Antibody design against a YlbF family regulator

The target was a YlbF family regulator from Oscillospiraceae, possibly a single domain of it. The binder was an antibody Fv, with residues numbered sequentially along each chain.

Target sequence: MSDYIDILLTALEDELFPSLGKDYFLSLQQANDALTALSATLTDQQRALLDSYEDASAAAGSAYQDAYARRAFLLAREVYR

Starting Fv: VH: QVQLQHSGGGLEQPGGSLRISCAASGFTVSNNWMSWVRQAPGKGLQWVSTILGGGSSTHYADSVRGRFTVSRDTSKNMVYLQMNSLRVEDTALYYCVKLEGLDSFWGQGTLVTVSS VL: DIQMTQSPATLSVSPGETVTLSCRASQSVGLFLAWYRHKAGQAPMILVSGAYFRGSGAPARFSGSGYGTEFTLTITSLQSEDFAVYYCLQYYRIPYTFGQGTKVEVK

The predicted pose of the binder on its target:
Amino acid sequence: MSDYIDILLTALEDELFPSLGKDYFLSLQQANDALTALSATLTDQQRALLDSYEDASAAAGSAYQDAYARRAFLLAREVYR
Amino acid sequence: QVQLQHSGGGLEQPGGSLRISCAASGFTVSNNWMSWVRQAPGKGLQWVSTILGGGSSTHYADSVRGRFTVSRDTSKNMVYLQMNSLRVEDTALYYCVKLEGLDSFWGQGTLVTVSS
Amino acid sequence: DIQMTQSPATLSVSPGETVTLSCRASQSVGLFLAWYRHKAGQAPMILVSGAYFRGSGAPARFSGSGYGTEFTLTITSLQSEDFAVYYCLQYYRIPYTFGQGTKVEVK
């Protein structure tokens, strides 16, 4: 398989966020606000550990979403060839 | 209508103290994130401090941590910034800011000057 | 700390032109990027928050885009009130940080 699927999925992502609308973003902001409030209760060491957890969690989620989107694209291509 | 009215600015000596205030109308401070942002002469904007309306969540820029305290008085619907151990580099126009959804509302700012 | 770098530092343009301003973060801020217009003698005005979403008072000629570390603000058909300094702000992680500003001035 060529890397053109990655290029197409990246282009789709660039247009995805505005299409999800402001309610999606406001939900994300509510979660981020809660995390910011939590950070005020933490020591510097605890805050660093939380940041490390969030970074690792985000990377795993992104890898999963990329793999899933690629598999869905390949499936659709096979079904509608 | 959201309005933010500043008071308490002025001139201080290095090492001195000053409290600046922000009176809110059109909303209650107890349920909102309120922030202080400053702009030194000829410089860009700098975030200083944030308080969540419940009061337990306070945050500070490193340059002011330990010297400045953000607080609120819900009975007067006021937000305060207590500035201790003032330095010349704290000279700036200080804005009180309310964030709401996708918007922000700013006061007109109050000038704090720190010089000998 | 997340550093925000704006480019260009100064942009000289004529009214009616379309301009694009850039903002780069030293690490990902996701969608938590806002754009402000700051005219001399006035409080800053939010134009965009969440990288894409115009504030309720922001004119339709402003649009934002980006995700993660690279963001743009586009101003179509620049008006006289748009000659000002523009700041990006990341509000993902404490300390919140502004870019150093882009001055848009009349040619």
């Amino acid at each position: 398989m060529s890397d053109y699927i990655d290029i197409l999925l990246t282009a789709l992502e660039d247009e995805l966020f505005p299409s999800l609308g402001k309610d999606y973003f406001l939900s994300l902001q509510q979660a981020n606000d809660a995390l910011t409030a939590l950070s005020a209760t933490l020591t510097d060491q605890q805050r660093a550990l939380l940041d490390s957890y969030e970074d690792a969690s985000a990377a795993a989620g992104s890898a999963y979403q990329d793999a899933y989107a690629r598999r869905a694209f390949l499936l659709a291509r096979e079904v509608y060839r | 209508q959201v309005q933010l009215q500043h008071s308490g600015g002025g001139l201080e000596q290095p090492g001195g103290s000053l409290r600046i205030s922000c009176a809110a109308s059109g909303f209650t401070v107890s349920n909102n994130w309120m922030s202080w942002v400053r702009q030194a002469p000829g410089k860009g904007l700098q975030w200083v401090s944030t308080i969540l309306g419940g009061g337990s969540s306070t945050h500070y820029a490193d340059s002011v941590r330990g010297r400045f305290t953000v607080s609120r008085d819900t009975s007067k619907n006021m937000v305060y910034l207590q500035m201790n151990s003032l330095r010349v580099e704290d000279t700036a126009l200080y804005y009180c800011v309310k964030l709401e959804g996708l918007d922000s509302f700013w006061g007109q700012g109050t000038l704090v000057t720190v010089s000998s | 700390d997340i550093q925000m770098t704006q480019s260009p530092a100064t942009l000289s343009v004529s009214p009616g032109e379309t301009v694009t301003l850039s903002c780069r973060a030293s690490q990902s801020v996701g969608l938590f990027l806002a754009w402000y217009r700051h005219k001399a003698g006035q409080a800053p005005m939010i134009l965009v928050s969440g990288a894409y979403f115009r504030g309720s008072g922001a004119p339709a000629r402003f649009s934002g885009s980006g995700y993660g570390t690279e963001f743009t603000l586009t101003i179509t058909s620049l008006q006289s009130e748009d000659f000002a300094v523009y700041y990006c702000l990341q509000y993902y992680r404490i300390p919140y940080t502004f870019g150093q500003g882009t001055k848009v001035e009349v040619k």

The site was helical. The light chain covered a hydrophobic patch formed by target F17, P18, F25 and L28 and hydrogen-bonded to N32. The heavy chain met target K22, F25, L26 and Q29 through CDR-H3, and D33, T36, A37 and A40 through its other loops. All structures, and all verdicts on whether binding rose, fell or held steady, came from computation rather than experiment. Each trial modified the best design so far, called the template.

1. Heavy H59V/G101K altered a CDR-H2 histidine lying against target T36 and A40 and a CDR-H3 glycine whose backbone hydrogen-bonded to Q29. The variant was expected to be a stronger binder and became the template. V59 retained only A40, while K101 kept the backbone bond and reached L26, and light Y91 gained a hydrogen bond to Q29. Lysine's long aliphatic stem probably added useful packing, although neither mutation was tested alone.

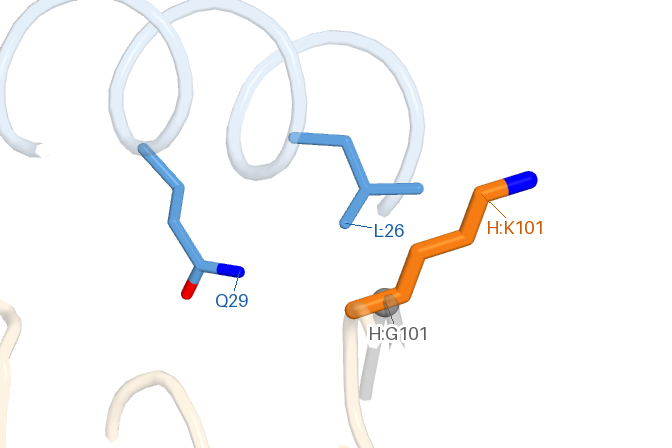
Heavy G101K with target L26 and Q29; close-ups show the old side chain in gray, the new in orange and target residues in blue. Dashes in these pictures mark polar contacts in a single prediction; a bond that most other predictions lack is treated as absent in the text.

2. Heavy T58A accompanied light F32M/G50N/Y52L. T58 and G50 only grazed target A40 and F25, respectively, whereas F32 packed against F25, L28, Q29 and N32, and Y52 against F17 and P18. This design scored far below the template. M32 lost F25 and Q29, L52 exchanged P18 for F25, and hydrogen bonds to Q29 disappeared. Removing two aromatic rings may have cost more than was recovered by N50 bonding to the F25 backbone and heavy K101 pairing with D33.

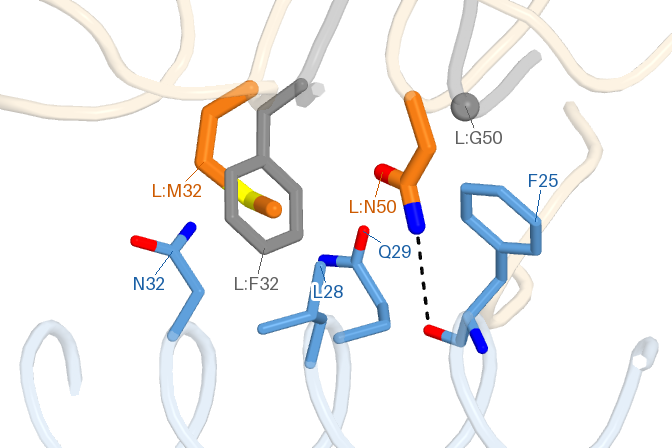
Light F32M/G50N with target F25, L28, Q29 and N32.

3. Light F32G/Y92F changed the same CDR-L1 phenylalanine and a CDR-L3 tyrosine whose backbone bonded to target N32. The pair was predicted to be deleterious. G32 made no lasting contact, and F92 merely brushed N32, although the backbone of light Y91 took up that bond. Loss of the broadly packed F32 ring was the likelier cause.

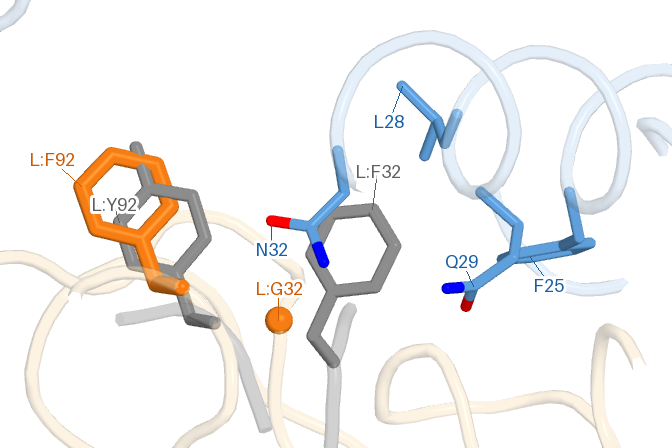
Light F32G/Y92F with target F25, L28, Q29 and N32.

4. Heavy L52R was combined with light F32P, replacing a CDR-H2 leucine that rested on target A37 and the ring beside F25 and L28. A much weaker binder was expected. The Fv adopted a different pose, with R52 forming salt bridges to E13 and D14 and P32 touching F17. These contacts probably reflected disruption of the original fit, for which the new charge pairs did not compensate.

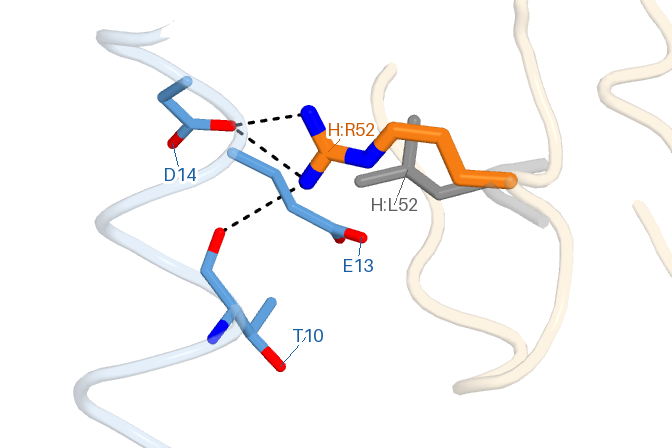
Heavy L52R with target T10, E13 and D14, the old binder laid onto the new pose.

5. Light G55A added a methyl group at a CDR-L2 position with no stable target contact. It was predicted to be neutral, and the template was retained. Alanine likewise stayed clear of the target.

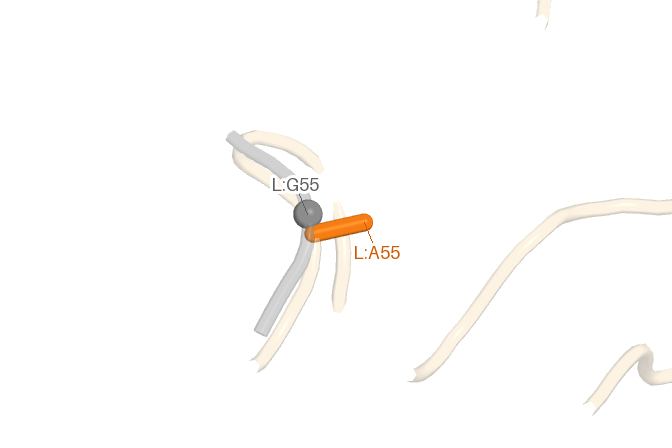
Light G55A, with no target residue close enough to be drawn.

6. Heavy K101R was joined by light L31Q/F53P/R93K. K101 had contacted target L26 and Q29; L31, F17 and F25; F53, G21, K22 and F25; and R93 had formed a salt bridge to D51. The set was predicted to be very harmful. R101 paired with D33 and K93 with D51 and D55, but Q31 kept only F17, P53 kept only F25, and light F32 slipped off F25. Extra salt bridges apparently could not offset thinner hydrophobic packing, and proline may also have distorted CDR-L2.

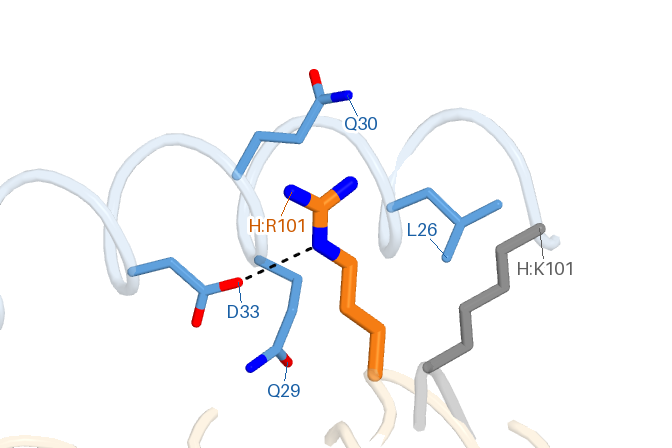
Heavy K101R with target L26, Q29, Q30 and D33.

7. Heavy T28S trimmed a CDR-H1 residue that had no persistent contact with the target. The variant scored level with the template and was not adopted. S28 also stayed out of the interface, and a salt bridge appearing between light R93 and target D55 brought no evident advantage.

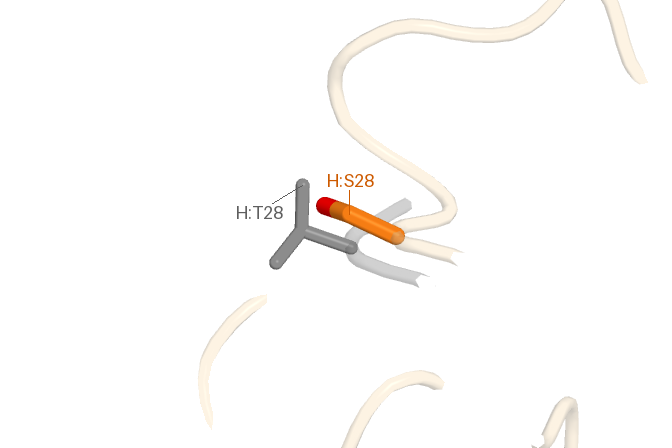
Heavy T28S, with no target residue near enough to be shown.

8. Heavy V59H restored the original histidine in place of the valine on target A40, while light Y52S removed the ring on F17 and P18. The result was expected to be a weaker binder. H59 touched T36 and A40 and bonded to the T36 backbone, but S52 lost hold of the target. Uncovering the hydrophobic patch was a plausible cause, though the reversion may have contributed.

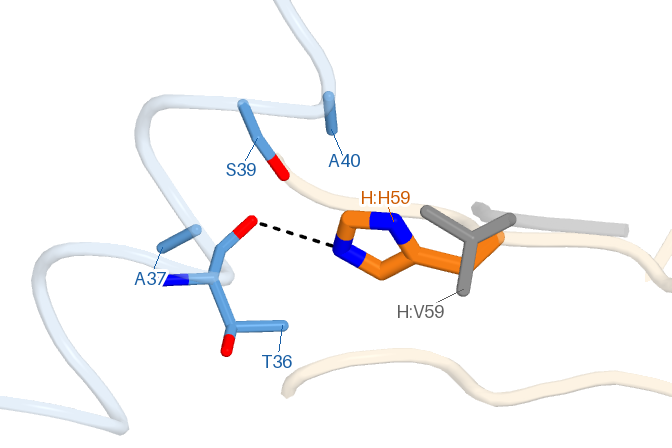
Heavy V59H with target T36, A37, S39 and A40.

9. Heavy L52K and light Y52D/F53Y/R93Y changed the residues contacting, in order, target A37, F17 and P18, the G21–F25 region, and D51. The combination was predicted to be strongly deleterious. No reliable pose emerged, so contacts could not explain the result. Placing charges against nonpolar surfaces while removing a salt bridge was a possible reason.

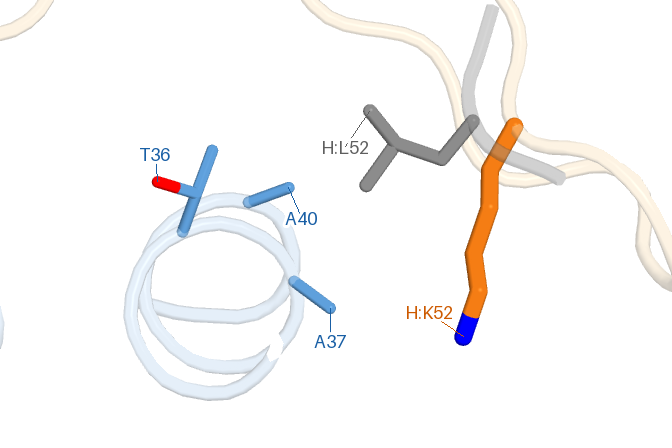
Heavy L52K with target T36, A37 and A40, the variant laid onto the earlier design's pose.

10. Heavy T58Y/L102V came with light G50I/Y92G. L102 had packed against target K22, F25 and L26, Y92 had bonded to N32 through its backbone, and T58 and G50 had made only glancing contacts. The variant scored below the template. I50 reached F25, but light L31 and F32 lost it, G92 only skimmed N32 and L35, and neither Y58 nor V102 engaged the target. Valine was perhaps too short to fill leucine's place.

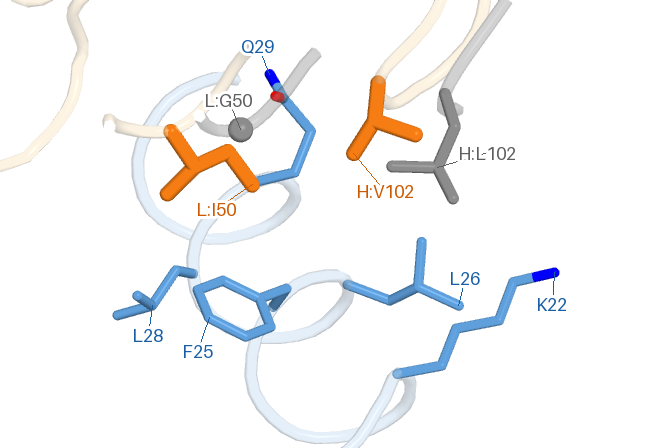
Heavy L102V and light G50I with target K22, F25, L26, L28 and Q29.

11. Light Y92G was next tested alone, at the position whose backbone bonded to target N32. It was predicted to be harmless but offered no gain, so the template stood. The backbone of light Y91 took over the bond, and light R93 switched from D51 to E54 and D55. The tyrosine side chain thus seemed dispensable, pointing to other mutations as the main causes in trials 3 and 10.

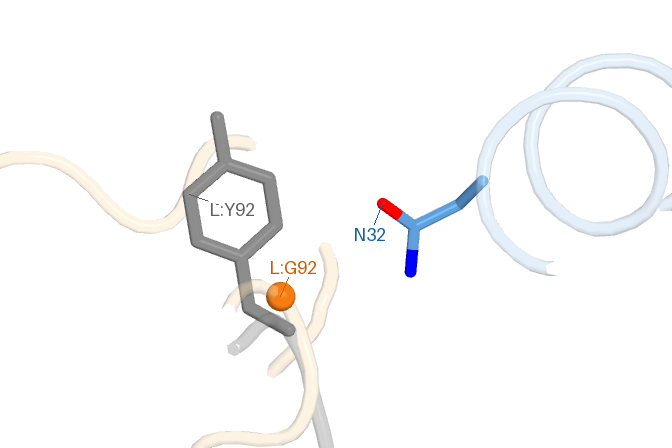
Light Y92G with target N32.

12. Light L31Y put an aromatic ring in place of the CDR-L1 leucine lying on target F17 and F25. Predicted binding was essentially unchanged, and the leucine stayed. Y31 covered the same residues, while light F53 replaced the framework residue light Y67 against F17. Either large side chain appeared adequate here.

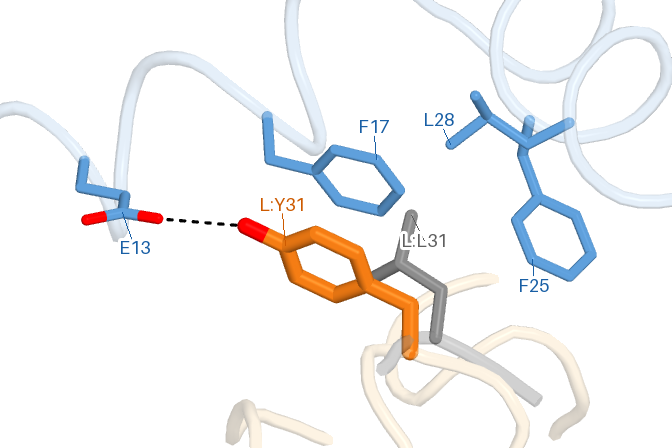
Light L31Y with target E13, F17, F25 and L28.

13. Heavy L52I/L102I was combined with light G50D/F53A. L52 had touched target A37, while L102, F53 and, marginally, G50 had surrounded F25. This variant was expected to be a far weaker binder. Its pose was too uncertain for contacts to be assigned. A carboxylate near F25, together with the loss of a neighboring ring, may have undermined the hydrophobic center.

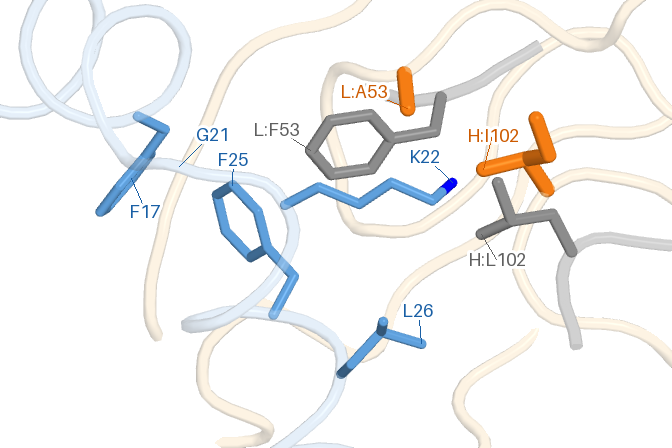
Light F53A and heavy L102I with target F17, G21, K22, F25 and L26.

14. Heavy S57F enlarged a CDR-H2 serine that grazed target A40, and light Y92S shortened the residue bonded to N32. Together they were predicted to be neutral and were not kept. F57 reached T41, and the light Y91 backbone again assumed the N32 bond. Added packing at this edge of the site seemed to be worth little.

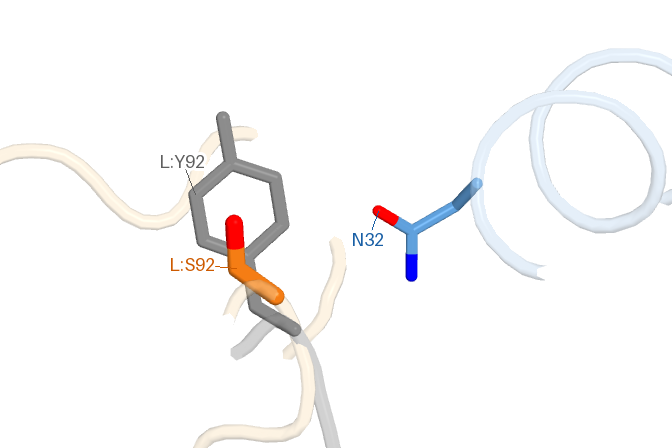
Light Y92S with target N32.

15. Heavy G55S and light G30Q/G50L/G55A replaced four glycines, of which only light G50 had even brushed the target, at F25. The set was predicted to be beneficial and became the template. L50 packed against F25 and L28, and light Y52 gained F25 as light L31 and F32 relinquished it. Q30 skimmed A58, and neither S55 nor A55 made steady contact. Leucine's fit to the patch was the likeliest explanation, though it was not isolated, and isoleucine there had not rescued trial 10.

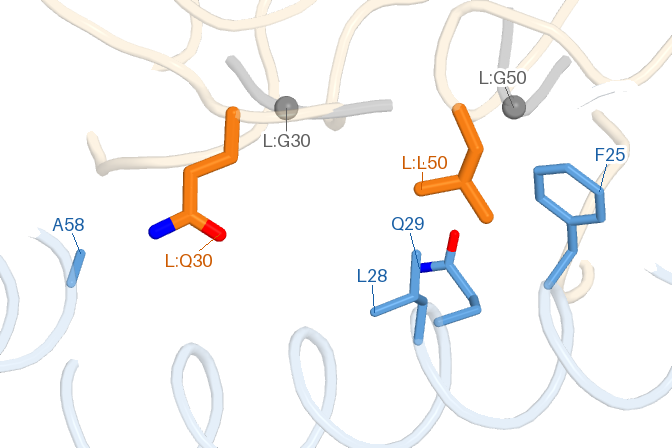
Light G50L/G30Q with target F25, L28, Q29 and A58.

16. Heavy L52I/L102K changed the leucines on target A37 and on K22, F25 and L26. The pair was predicted to be harmful. I52 shifted to A40, K102 made no stable contact, and light Y52 and F53 lost F25 and K22, respectively. Lysine probably suited this largely nonpolar spot poorly, especially beside the like charge of K22, but I52 could have shared the blame.

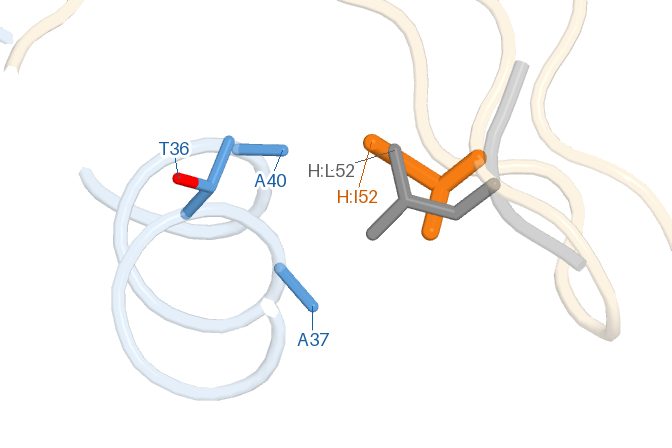
Heavy L52I with target T36, A37 and A40.

17. Heavy K101F and light F53L replaced residues that packed against target L26 and Q29, and K22 and F25, respectively. The design scored about the same as the template, which was retained. F101 covered F25, L26 and Q29, but heavy L102 lost its contacts and L53 held only F25. The new ring seemed to substitute for existing packing instead of adding to it.

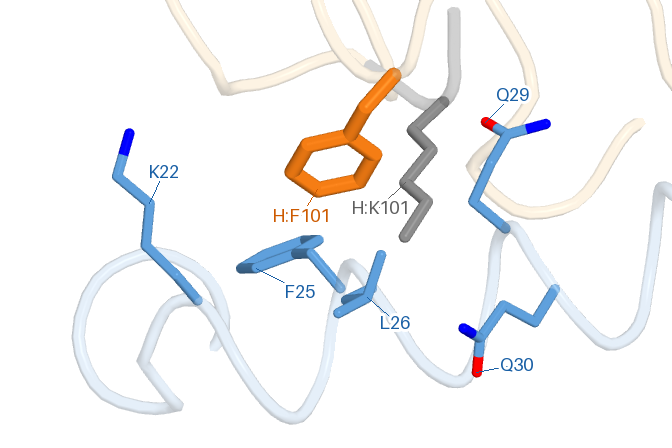
Heavy K101F with target K22, F25, L26, Q29 and Q30.

18. Light Y91N shortened a CDR-L3 residue whose backbone by then bonded to target N32. This mutation was predicted to be helpful and was adopted. N91 kept the bond, the backbone of light Y92 regained its own bond to N32, and heavy K101 packed against D33. The smaller polar side chain may have let both loops settle closer to the helix.

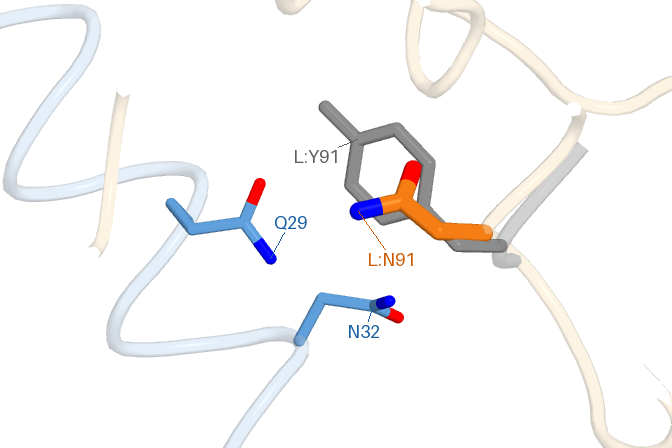
Light Y91N with target Q29 and N32.

The best design came from trial 18. It carried heavy G55S/H59V/G101K and light G30Q/G50L/G55A/Y91N, had a confidently modelled interface, and was expected to be a far stronger binder than the starting Fv.

Final Fv: VH: QVQLQHSGGGLEQPGGSLRISCAASGFTVSNNWMSWVRQAPGKGLQWVSTILGGSSSTVYADSVRGRFTVSRDTSKNMVYLQMNSLRVEDTALYYCVKLEKLDSFWGQGTLVTVSS VL: DIQMTQSPATLSVSPGETVTLSCRASQSVQLFLAWYRHKAGQAPMILVSLAYFRASGAPARFSGSGYGTEFTLTITSLQSEDFAVYYCLQNYRIPYTFGQGTKVEVK

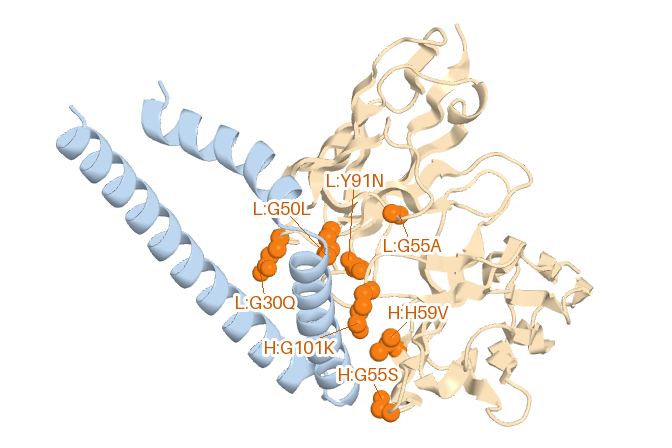
The whole final complex, with the target in pale blue, the binder in pale orange and side chains differing from the start as orange spheres.

Overall, the predictions favored large nonpolar or aromatic side chains over target F17, P18, F25, L26 and L28. These were supplied by light L31, F32, L50, Y52 and F53 and heavy L102. Tyrosine was tolerated at light 31, as was leucine at light 53 alongside heavy F101.

Along the polar stretch, the predictions favored heavy K101, whose stem lay across target L26, Q29 and Q30 and whose charge met D33. Target N32 was held by the backbone at light 91 and 92, with asparagine preferred to tyrosine at 91 and no large side chain needed at 92. Light R93 paired with target D51 and D55, while heavy W33, L52 and V59 and light I94 provided nonpolar cover for T36, A37 and A40.

The predictions disfavored variants that replaced light F32 or Y52 or heavy L52 or L102, or that put proline or charge against the hydrophobic patch. Those mutations always came in combinations, so their individual costs remained uncertain. In these models, extra salt bridges did not make up for lost hydrophobic packing.